# A nanobody against a DauR-like helix-turn-helix domain

A surface that mixes aromatic rings, polar amides and positively charged arginines asks several things of a binder at once. Rings offer nonpolar area to cover, while amides and charges need partners to replace any water they lose. The site considered here poses this problem across the helices and an adjoining loop of a DauR-like helix-turn-helix domain-containing protein, annotated as a transcriptional regulator. The binder is a 118-residue nanobody (VHH). All structures and binding effects described here are computed, and none is measured.

Target sequence: MTAPADHPLVSAVKPLVDAMGAELVGPELAEPDDVVLAWEGEDVIAVRLPQLSDSLDHILAALERRHGMPLAGLDRKAKQSVVRSLEARGAFAVRHGVETVAGALGVSRFTVYNYLNREHAAKGE

Starting binder: QVQLVETGGGLVQPGGSLKLSCAASGSSLINYLVGWYRQAPGKQRELVATMFLTVSIISEDSVKGRFTISRDNAKNTVYLQMNSLKPEDTAVYYCNAELDEGGPKNYWGQGTQVTVSS

Structure prediction before any mutation:
Amino acid sequence: MTAPADHPLVSAVKPLVDAMGAELVGPELAEPDDVVLAWEGEDVIAVRLPQLSDSLDHILAALERRHGMPLAGLDRKAKQSVVRSLEARGAFAVRHGVETVAGALGVSRFTVYNYLNREHAAKGE
Amino acid sequence: QVQLVETGGGLVQPGGSLKLSCAASGSSLINYLVGWYRQAPGKQRELVATMFLTVSIISEDSVKGRFTISRDNAKNTVYLQMNSLKPEDTAVYYCNAELDEGGPKNYWGQGTQVTVSS
């Protein structure tokens, strides 16, 4: 759910939120890491910051929320799709990224590398 | 089962390049997860780059775009090309080969010193 787009505060912050890649969410949907903005003592909107560049755990938690279940419980095709998405987002450039992703998916590091090799082969030679 | 020997380290000026080699004997590296690690004075050993089959990953942000891992299966050798070297790249660089047969088995080289200094 999103707050009304015509509130003055929402209009004022939207260019910044868009420029930084953040998301506007209703204040009743705010999570502990969201930034709640108030106007004259009333909560108006929350800003969900873009995933921290150094926090792979937040990316993985967001994926679990999207799937509605632990990533380790996904079937093979869904796990492969998650690995493809994570690579596109730079997850494997993060320190210990392969180990962290393997742990979240409940697979070995070799399985993660095999998923990556399959994705690269599919994109062609 | 595999023995690893690193070469190519040395003293280089900032902005210079080095290519490290890790020659393997005793077994082919083709099915190993191969990697380069480094250990600077007073720091823990850190993963720099890995390669399994055709996929390579640079695991350290500070070297992304400057370092490249590659391999030549015919020579049973893994390489780390290091460009635009900086003083903070000074470390002992280690080659690692890992195989998952009945549990993880890791093989390490002796290390090669890389020093980036004026």

Residues are numbered sequentially along each chain, without an antibody numbering scheme.

In the starting model, the binder's Leu33 (CDR1) and Phe52 (CDR2) rest against the target's Phe110 and Tyr113. Elsewhere in CDR2, Thr50 hydrogen-bonds to Tyr113, residues 52 to 55 gather around the target's Asn117, and Ile57 meets its Phe92 and Tyr113. In CDR3, Glu98 pairs with the target's Arg109 and, like Asp100, lies against Phe110. The framework residues Glu46 and Glu60 form salt bridges with the target's Arg95.

Each mutant is made from the best design so far and compared with it. Edited residues always belong to the binder.

## The surface around the target's Phe110

If tyrosine is put in place of Glu98, predicted binding falls sharply. The CDR3 glutamate pairs with the target's Arg109 while lying against Phe110. Tyrosine could in principle cover an aromatic neighbor, but it is bulkier and has no negative charge to offer the arginine. The mutant cannot be placed on the target with confidence, so the lost salt bridge is only a likely explanation. Glu98 stays.

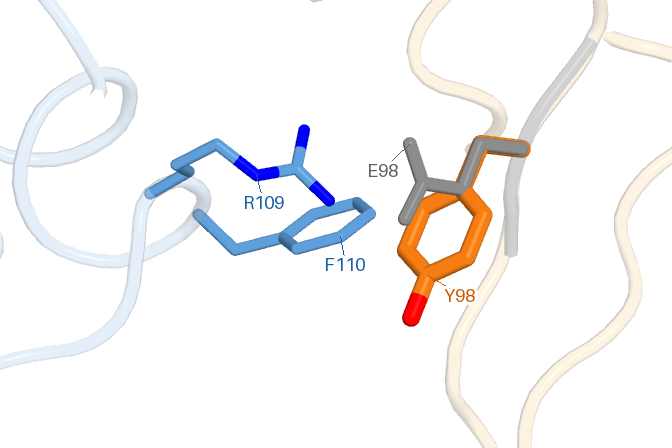
Tyrosine in place of Glu98, laid onto the earlier design's pose near Arg109 and Phe110, with the old side chain gray, the new one orange and target residues blue. Dashes in these pictures mark polar contacts in a single prediction; only those that persist from model to model count as bonds in the text.

Isoleucine in place of Phe52 is a large predicted loss for binding. The phenylalanine contacts the target's Phe110 and Tyr113, and its backbone hydrogen-bonds to Asn117. No reliable binding geometry emerges with isoleucine. Since both side chains are hydrophobic, the result suggests that the reach and flat face of the ring matter here.

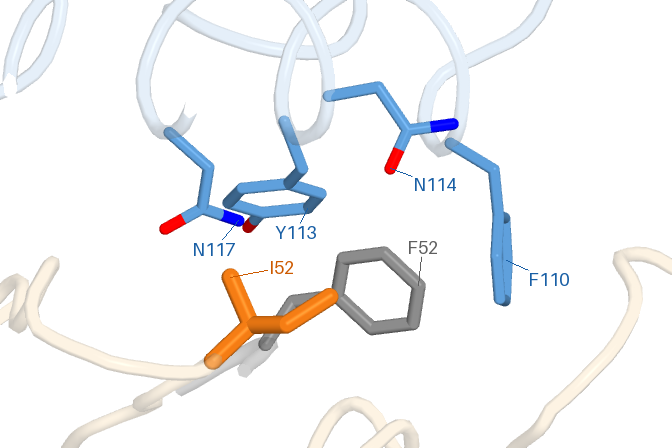
Isoleucine in place of Phe52, with the target's Phe110, Tyr113, Asn114 and Asn117.

Within the binder, serine in place of Leu33 greatly decreases predicted affinity. This CDR1 leucine shares the target's Phe110 and Tyr113 with Phe52. A short, polar serine would probably leave part of those rings uncovered, although the modelled complex is too uncertain to show it. The starting binder remains the best design so far.

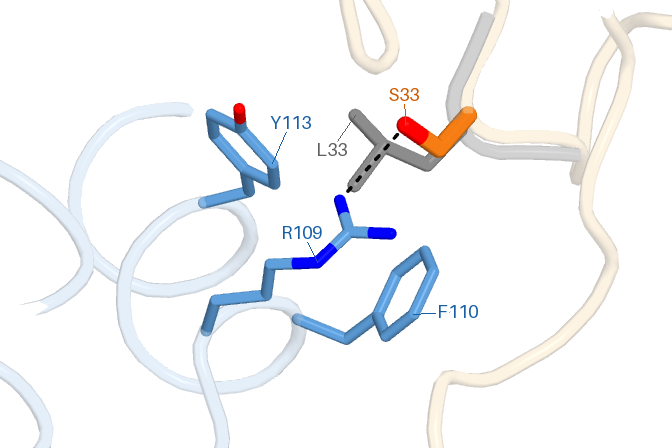
Serine in place of Leu33, with the target's Arg109, Phe110 and Tyr113.

## CDR2 along the target helix

The next mutant combines lysine in place of Leu53 with isoleucine in place of Thr54, and the computed verdict is favorable. Leu53 lies against the target's Asn117, whereas lysine only grazes Asn114 and Asn117. At position 54, isoleucine gives up threonine's side-chain hydrogen bond to Asn117, keeps the backbone bond, and reaches His120 and Ala121 a turn farther along the helix. Added nonpolar contact could account for the gain, but this mutant alone cannot apportion credit. Both edits are carried forward.

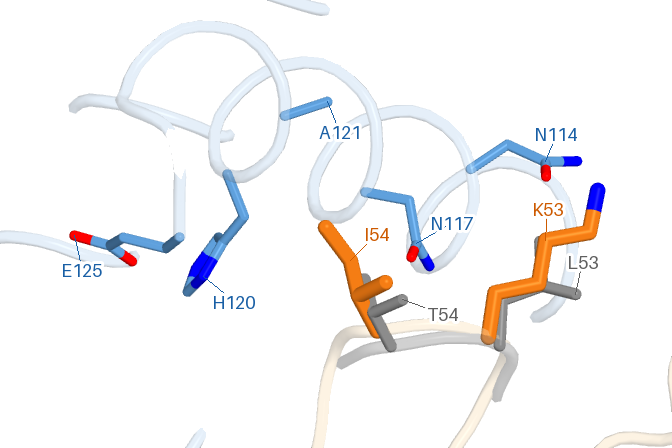
Lysine in place of Leu53 and isoleucine in place of Thr54, with the target's Asn114, Asn117, His120, Ala121 and Glu125.

Against the best design so far, a mutant with asparagine in place of Phe52 and methionine in place of Asp100 loses heavily on predicted affinity. Both original residues contact the target's Phe110, and Phe52 also meets Tyr113. The edits replace a ring with a small amide in CDR2 and remove a negative charge from CDR3. There is no dependable model of the resulting complex. Losing the ring is a plausible cause, given the isoleucine result, but the effect of methionine remains unknown.

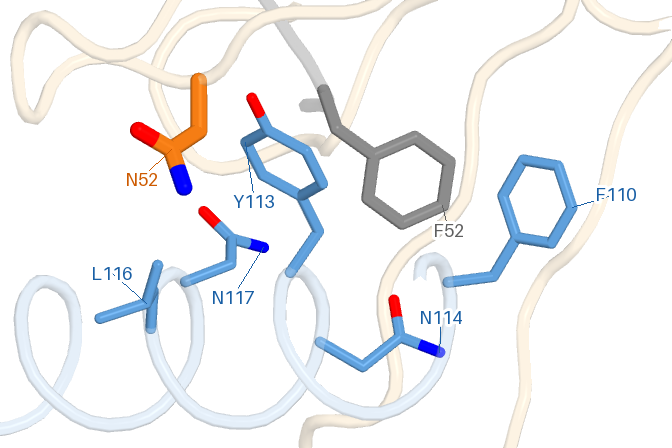
Asparagine in place of Phe52, with the target's Phe110, Tyr113, Asn114, Leu116 and Asn117.

With histidine in place of Val55, binding is expected to drop steeply. Valine sits among the target's Leu116, Asn117 and His120, with a backbone hydrogen bond to Asn117. The mutant's position on the target is unresolved. A larger, more polar ring may simply not fit where CDR2 runs so close to the helix, and valine is retained.

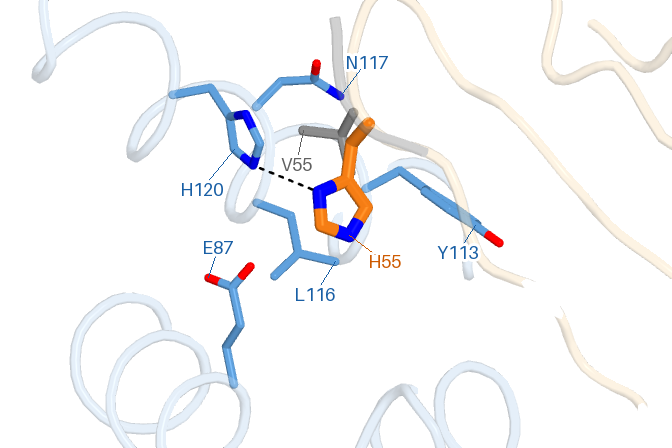
Histidine in place of Val55, with the target's Glu87, Tyr113, Leu116, Asn117 and His120.

## The edges near the target's arginines

Glycine in place of Ser59 is roughly neutral for predicted binding. This CDR2 serine only brushes Ala93 and Arg95 in the target loop, and glycine keeps a faint contact with Arg95. Elsewhere, the binder's Ile57 loses contact with Phe92 and its Glu60 loses the salt bridge to Arg95. The unchanged outcome suggests that neither the serine side chain nor these outlying contacts are decisive. The edit is not adopted.

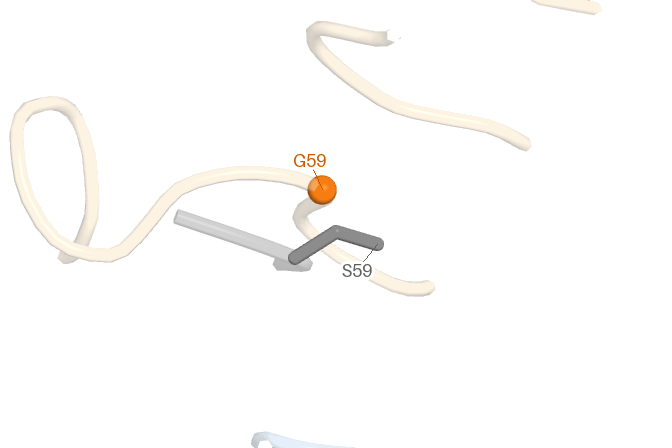
Glycine in place of Ser59, with no target residue close enough to be drawn.

Leucine in place of Lys53, together with valine in place of Glu98, decreases the binder's predicted affinity. The restored leucine again lies against the target's Asn117, and the binder's Val55 gains contact with Tyr113. Valine at position 98 still meets Phe110 but cannot pair with Arg109. As with tyrosine, removing the acid accompanies a loss, which points toward the salt bridge, though the edit at position 53 may contribute. Neither edit is kept.

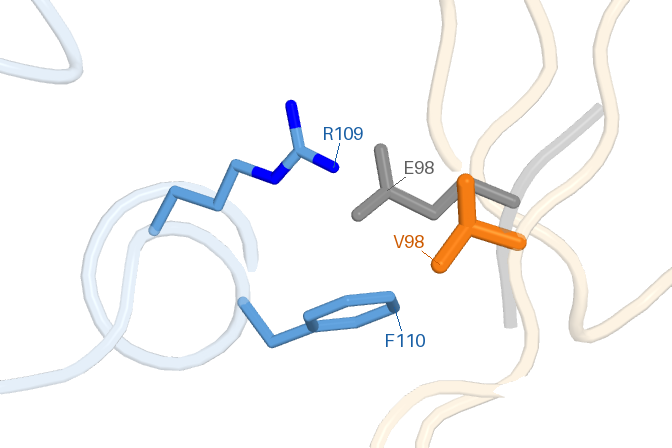
Valine in place of Glu98, with the target's Arg109 and Phe110.

For histidine in place of Ser59, the computed effect on binding is favorable. Histidine retains serine's light contacts with the target's Ala93 and Arg95 and extends to Val98 and Tyr113. Its ring may fill some space between loop and helices while remaining polar enough for an exposed edge. All these contacts are glancing, however, and explain the gain only in part. His59 joins the best design so far.

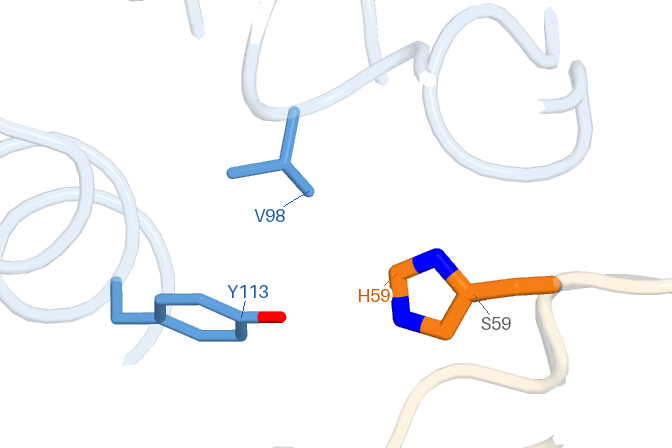
Histidine in place of Ser59, with the target's Val98 and Tyr113.

## The helix face bearing Tyr113 and Asn117

A mutant with valine in place of Leu33 and leucine in place of Val55 falls far behind the best design so far in predicted affinity. Val33 still contacts the target's Phe110 and Tyr113. Leu55 keeps Leu116 and His120 but loses both the packing and the backbone hydrogen bond that valine makes with Asn117.

Neighboring binder residues also shift. Thr50 now touches Tyr113 without hydrogen-bonding to it, Ile57 loses that tyrosine, and Phe52 gains packing against Asn114 and Asn117. Both edits preserve hydrophobic character, so altered size and shape probably disturb the fit, although neither can be singled out. Leu33 and Val55 stay.

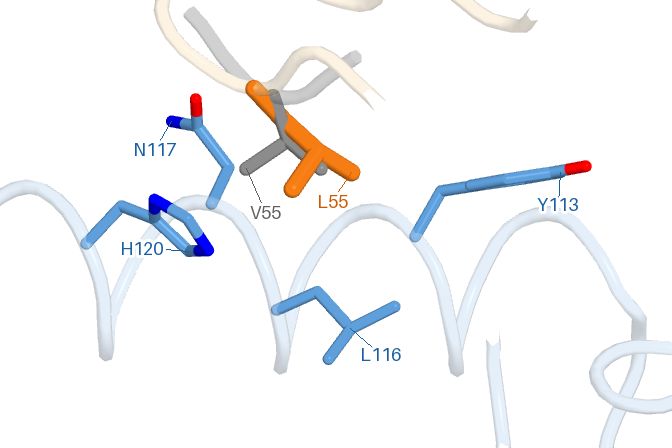
Leucine in place of Val55, with the target's Tyr113, Leu116, Asn117 and His120.

If threonine is put back in place of Ile54, predicted binding goes down. Threonine keeps the backbone hydrogen bond to the target's Asn117 and recovers the side-chain bond, but no longer covers His120 and Ala121. Because Lys53 is unchanged, this mutant isolates the benefit of isoleucine. Nonpolar contact seems to be worth more here than a hydrogen bond that water could also supply.

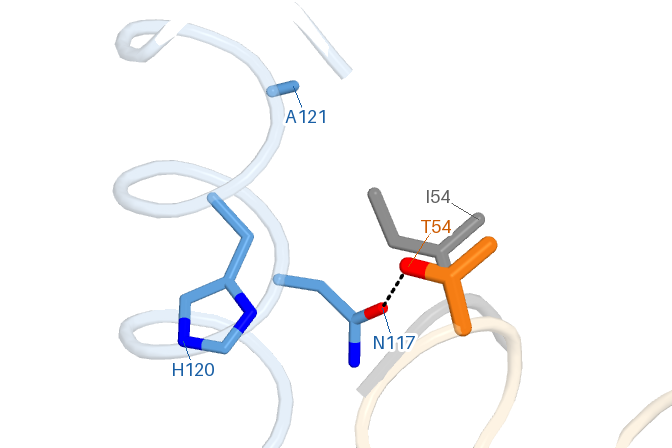
Threonine in place of Ile54, with the target's Asn117, His120 and Ala121.

Glycine in place of Phe52, combined with tryptophan in place of His59, is a severe loss for predicted binding. Glycine removes the side chain that covers the target's Phe110 and Tyr113, while tryptophan adds bulk where histidine lightly meets the loop, Val98 and Tyr113. No trustworthy arrangement of the two proteins is found. The missing phenylalanine could suffice to explain this, so tryptophan at position 59 cannot be judged separately.

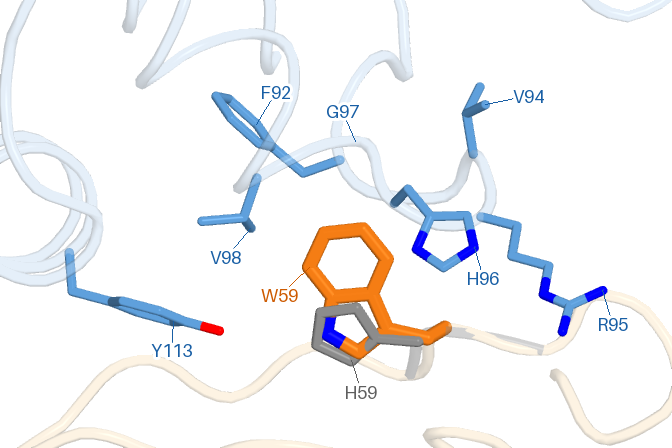
Tryptophan in place of His59, laid onto the earlier design's pose beside the target's Phe92, Arg95, Val98, Tyr113 and neighboring residues.

## Either side of the target's Tyr113

Within the binder, arginine in place of Thr50 markedly lowers predicted affinity. Threonine's hydrogen bond to the target's Tyr113 disappears. The long arginine forms a salt bridge with the target's Glu99, but also brings its positive charge close to Arg109. Repulsion, added bulk and the lost hydrogen bond probably outweigh the new ion pair. Thr50 is retained.

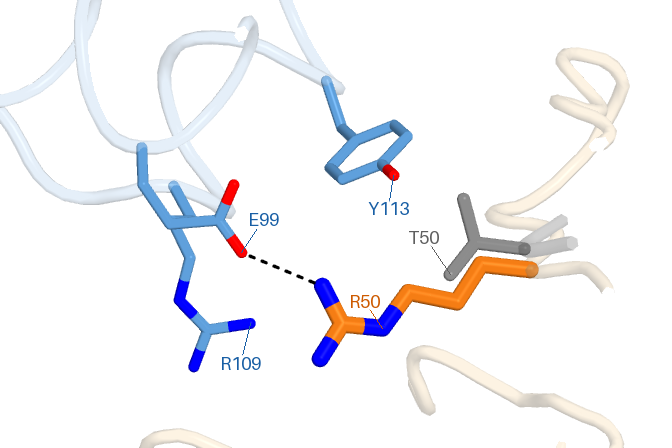
Arginine in place of Thr50, with the target's Glu99, Arg109 and Tyr113.

The computed assessment of leucine in place of Ile57 is favorable. Both isomers contact the target's Phe92 and Tyr113, so no change of partners explains the gain. Leucine branches farther from the backbone and may settle more comfortably against these rings. Leu57 is carried forward.

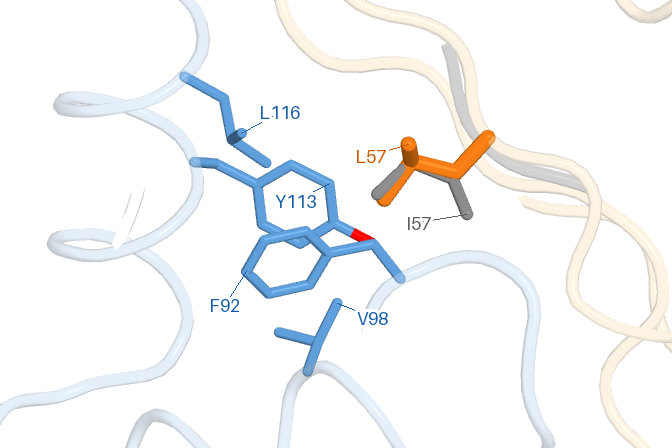
Leucine in place of Ile57, with the target's Phe92, Val98, Tyr113 and Leu116.

Against the best design so far, now carrying Leu57, threonine in place of Ile54 loses on predicted affinity. The local exchange is the same as before, with a side-chain hydrogen bond to the target's Asn117 replacing contact with His120 and Ala121. The binder's His59 also gains a backbone-to-backbone hydrogen bond with Arg95, evidently without making up the difference. Isoleucine is thus preferred in both backgrounds.

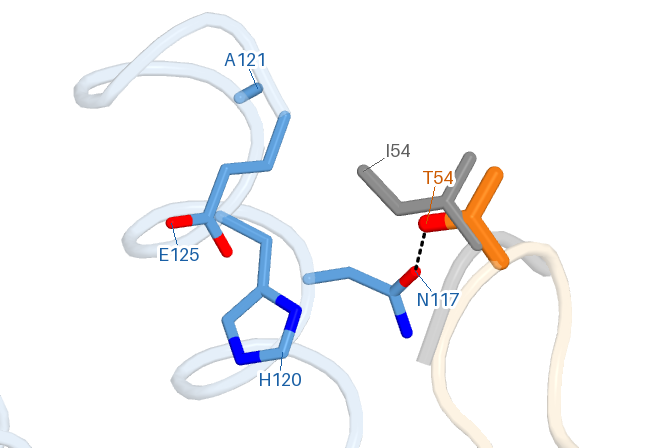
Threonine in place of Ile54, with the target's Asn117, His120, Ala121 and Glu125.

With valine in place of Phe52 and isoleucine in place of Leu57, binding is predicted to fall a long way. Both original side chains contact the target's Tyr113, with Phe52 also covering Phe110 and Leu57 reaching Phe92. The mutant yields no convincing complex. Earlier designs dock with Ile57, whereas every mutant lacking Phe52 fares badly, so valine is the likelier cause. Neither edit is adopted.

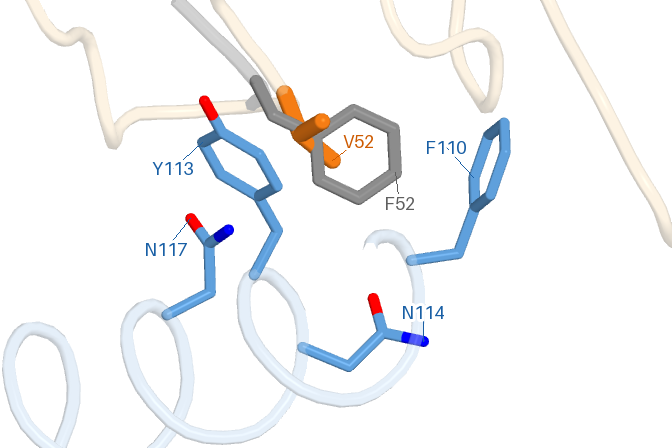
Valine in place of Phe52, with the target's Phe110, Tyr113, Asn114 and Asn117.

## The assembled interface

The best design overall has lysine in place of Leu53, isoleucine in place of Thr54, leucine in place of Ile57 and histidine in place of Ser59, all in CDR2. Its interface is modelled with confidence, and its predicted binding is far better than that of the starting binder.

Final binder: QVQLVETGGGLVQPGGSLKLSCAASGSSLINYLVGWYRQAPGKQRELVATMFKIVSLIHEDSVKGRFTISRDNAKNTVYLQMNSLKPEDTAVYYCNAELDEGGPKNYWGQGTQVTVSS

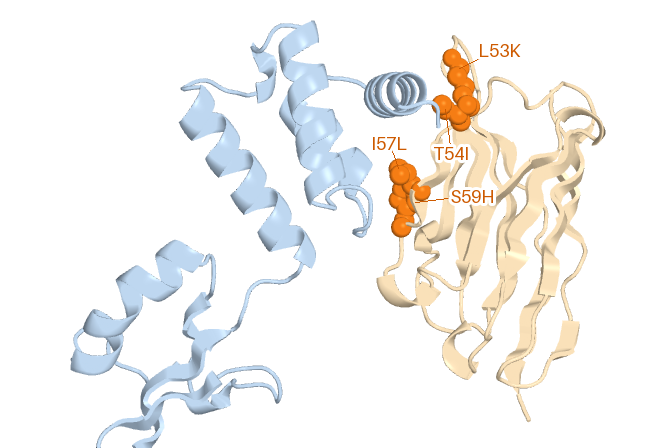
The whole final complex, with the target pale blue, the binder pale orange and the side chains that differ from the start as orange spheres.

## What this target wants from a binder

The predictions favor close nonpolar coverage of the target's Phe110 and Tyr113, supplied by the binder's Phe52 and Leu33. Along the helix, they favor backbone hydrogen bonds to Asn117 from positions 52 and 54, a hydrophobic isoleucine at 54 to cover His120 and Ala121, and a compact valine at 55. Leucine suits position 57, against Phe92 and Tyr113, and histidine suits the edge at 59.

Among polar contacts, the predictions support a small hydrogen-bonding residue at position 50 for Tyr113 and an acid at 98 for Arg109. The binder's Asp100 still lies against Phe110 and its Glu60 still pairs with Arg95, but neither is tested alone, and the contribution of Lys53 is likewise unresolved.

The changes to avoid, on this computed evidence, are removing the ring at 52, shortening the side chain at 33, enlarging the one at 55, removing the charge at 98, and bringing a positive charge near Arg109 from position 50. An added hydrogen bond or salt bridge is no assurance of better predicted binding when it displaces a contact that already fits.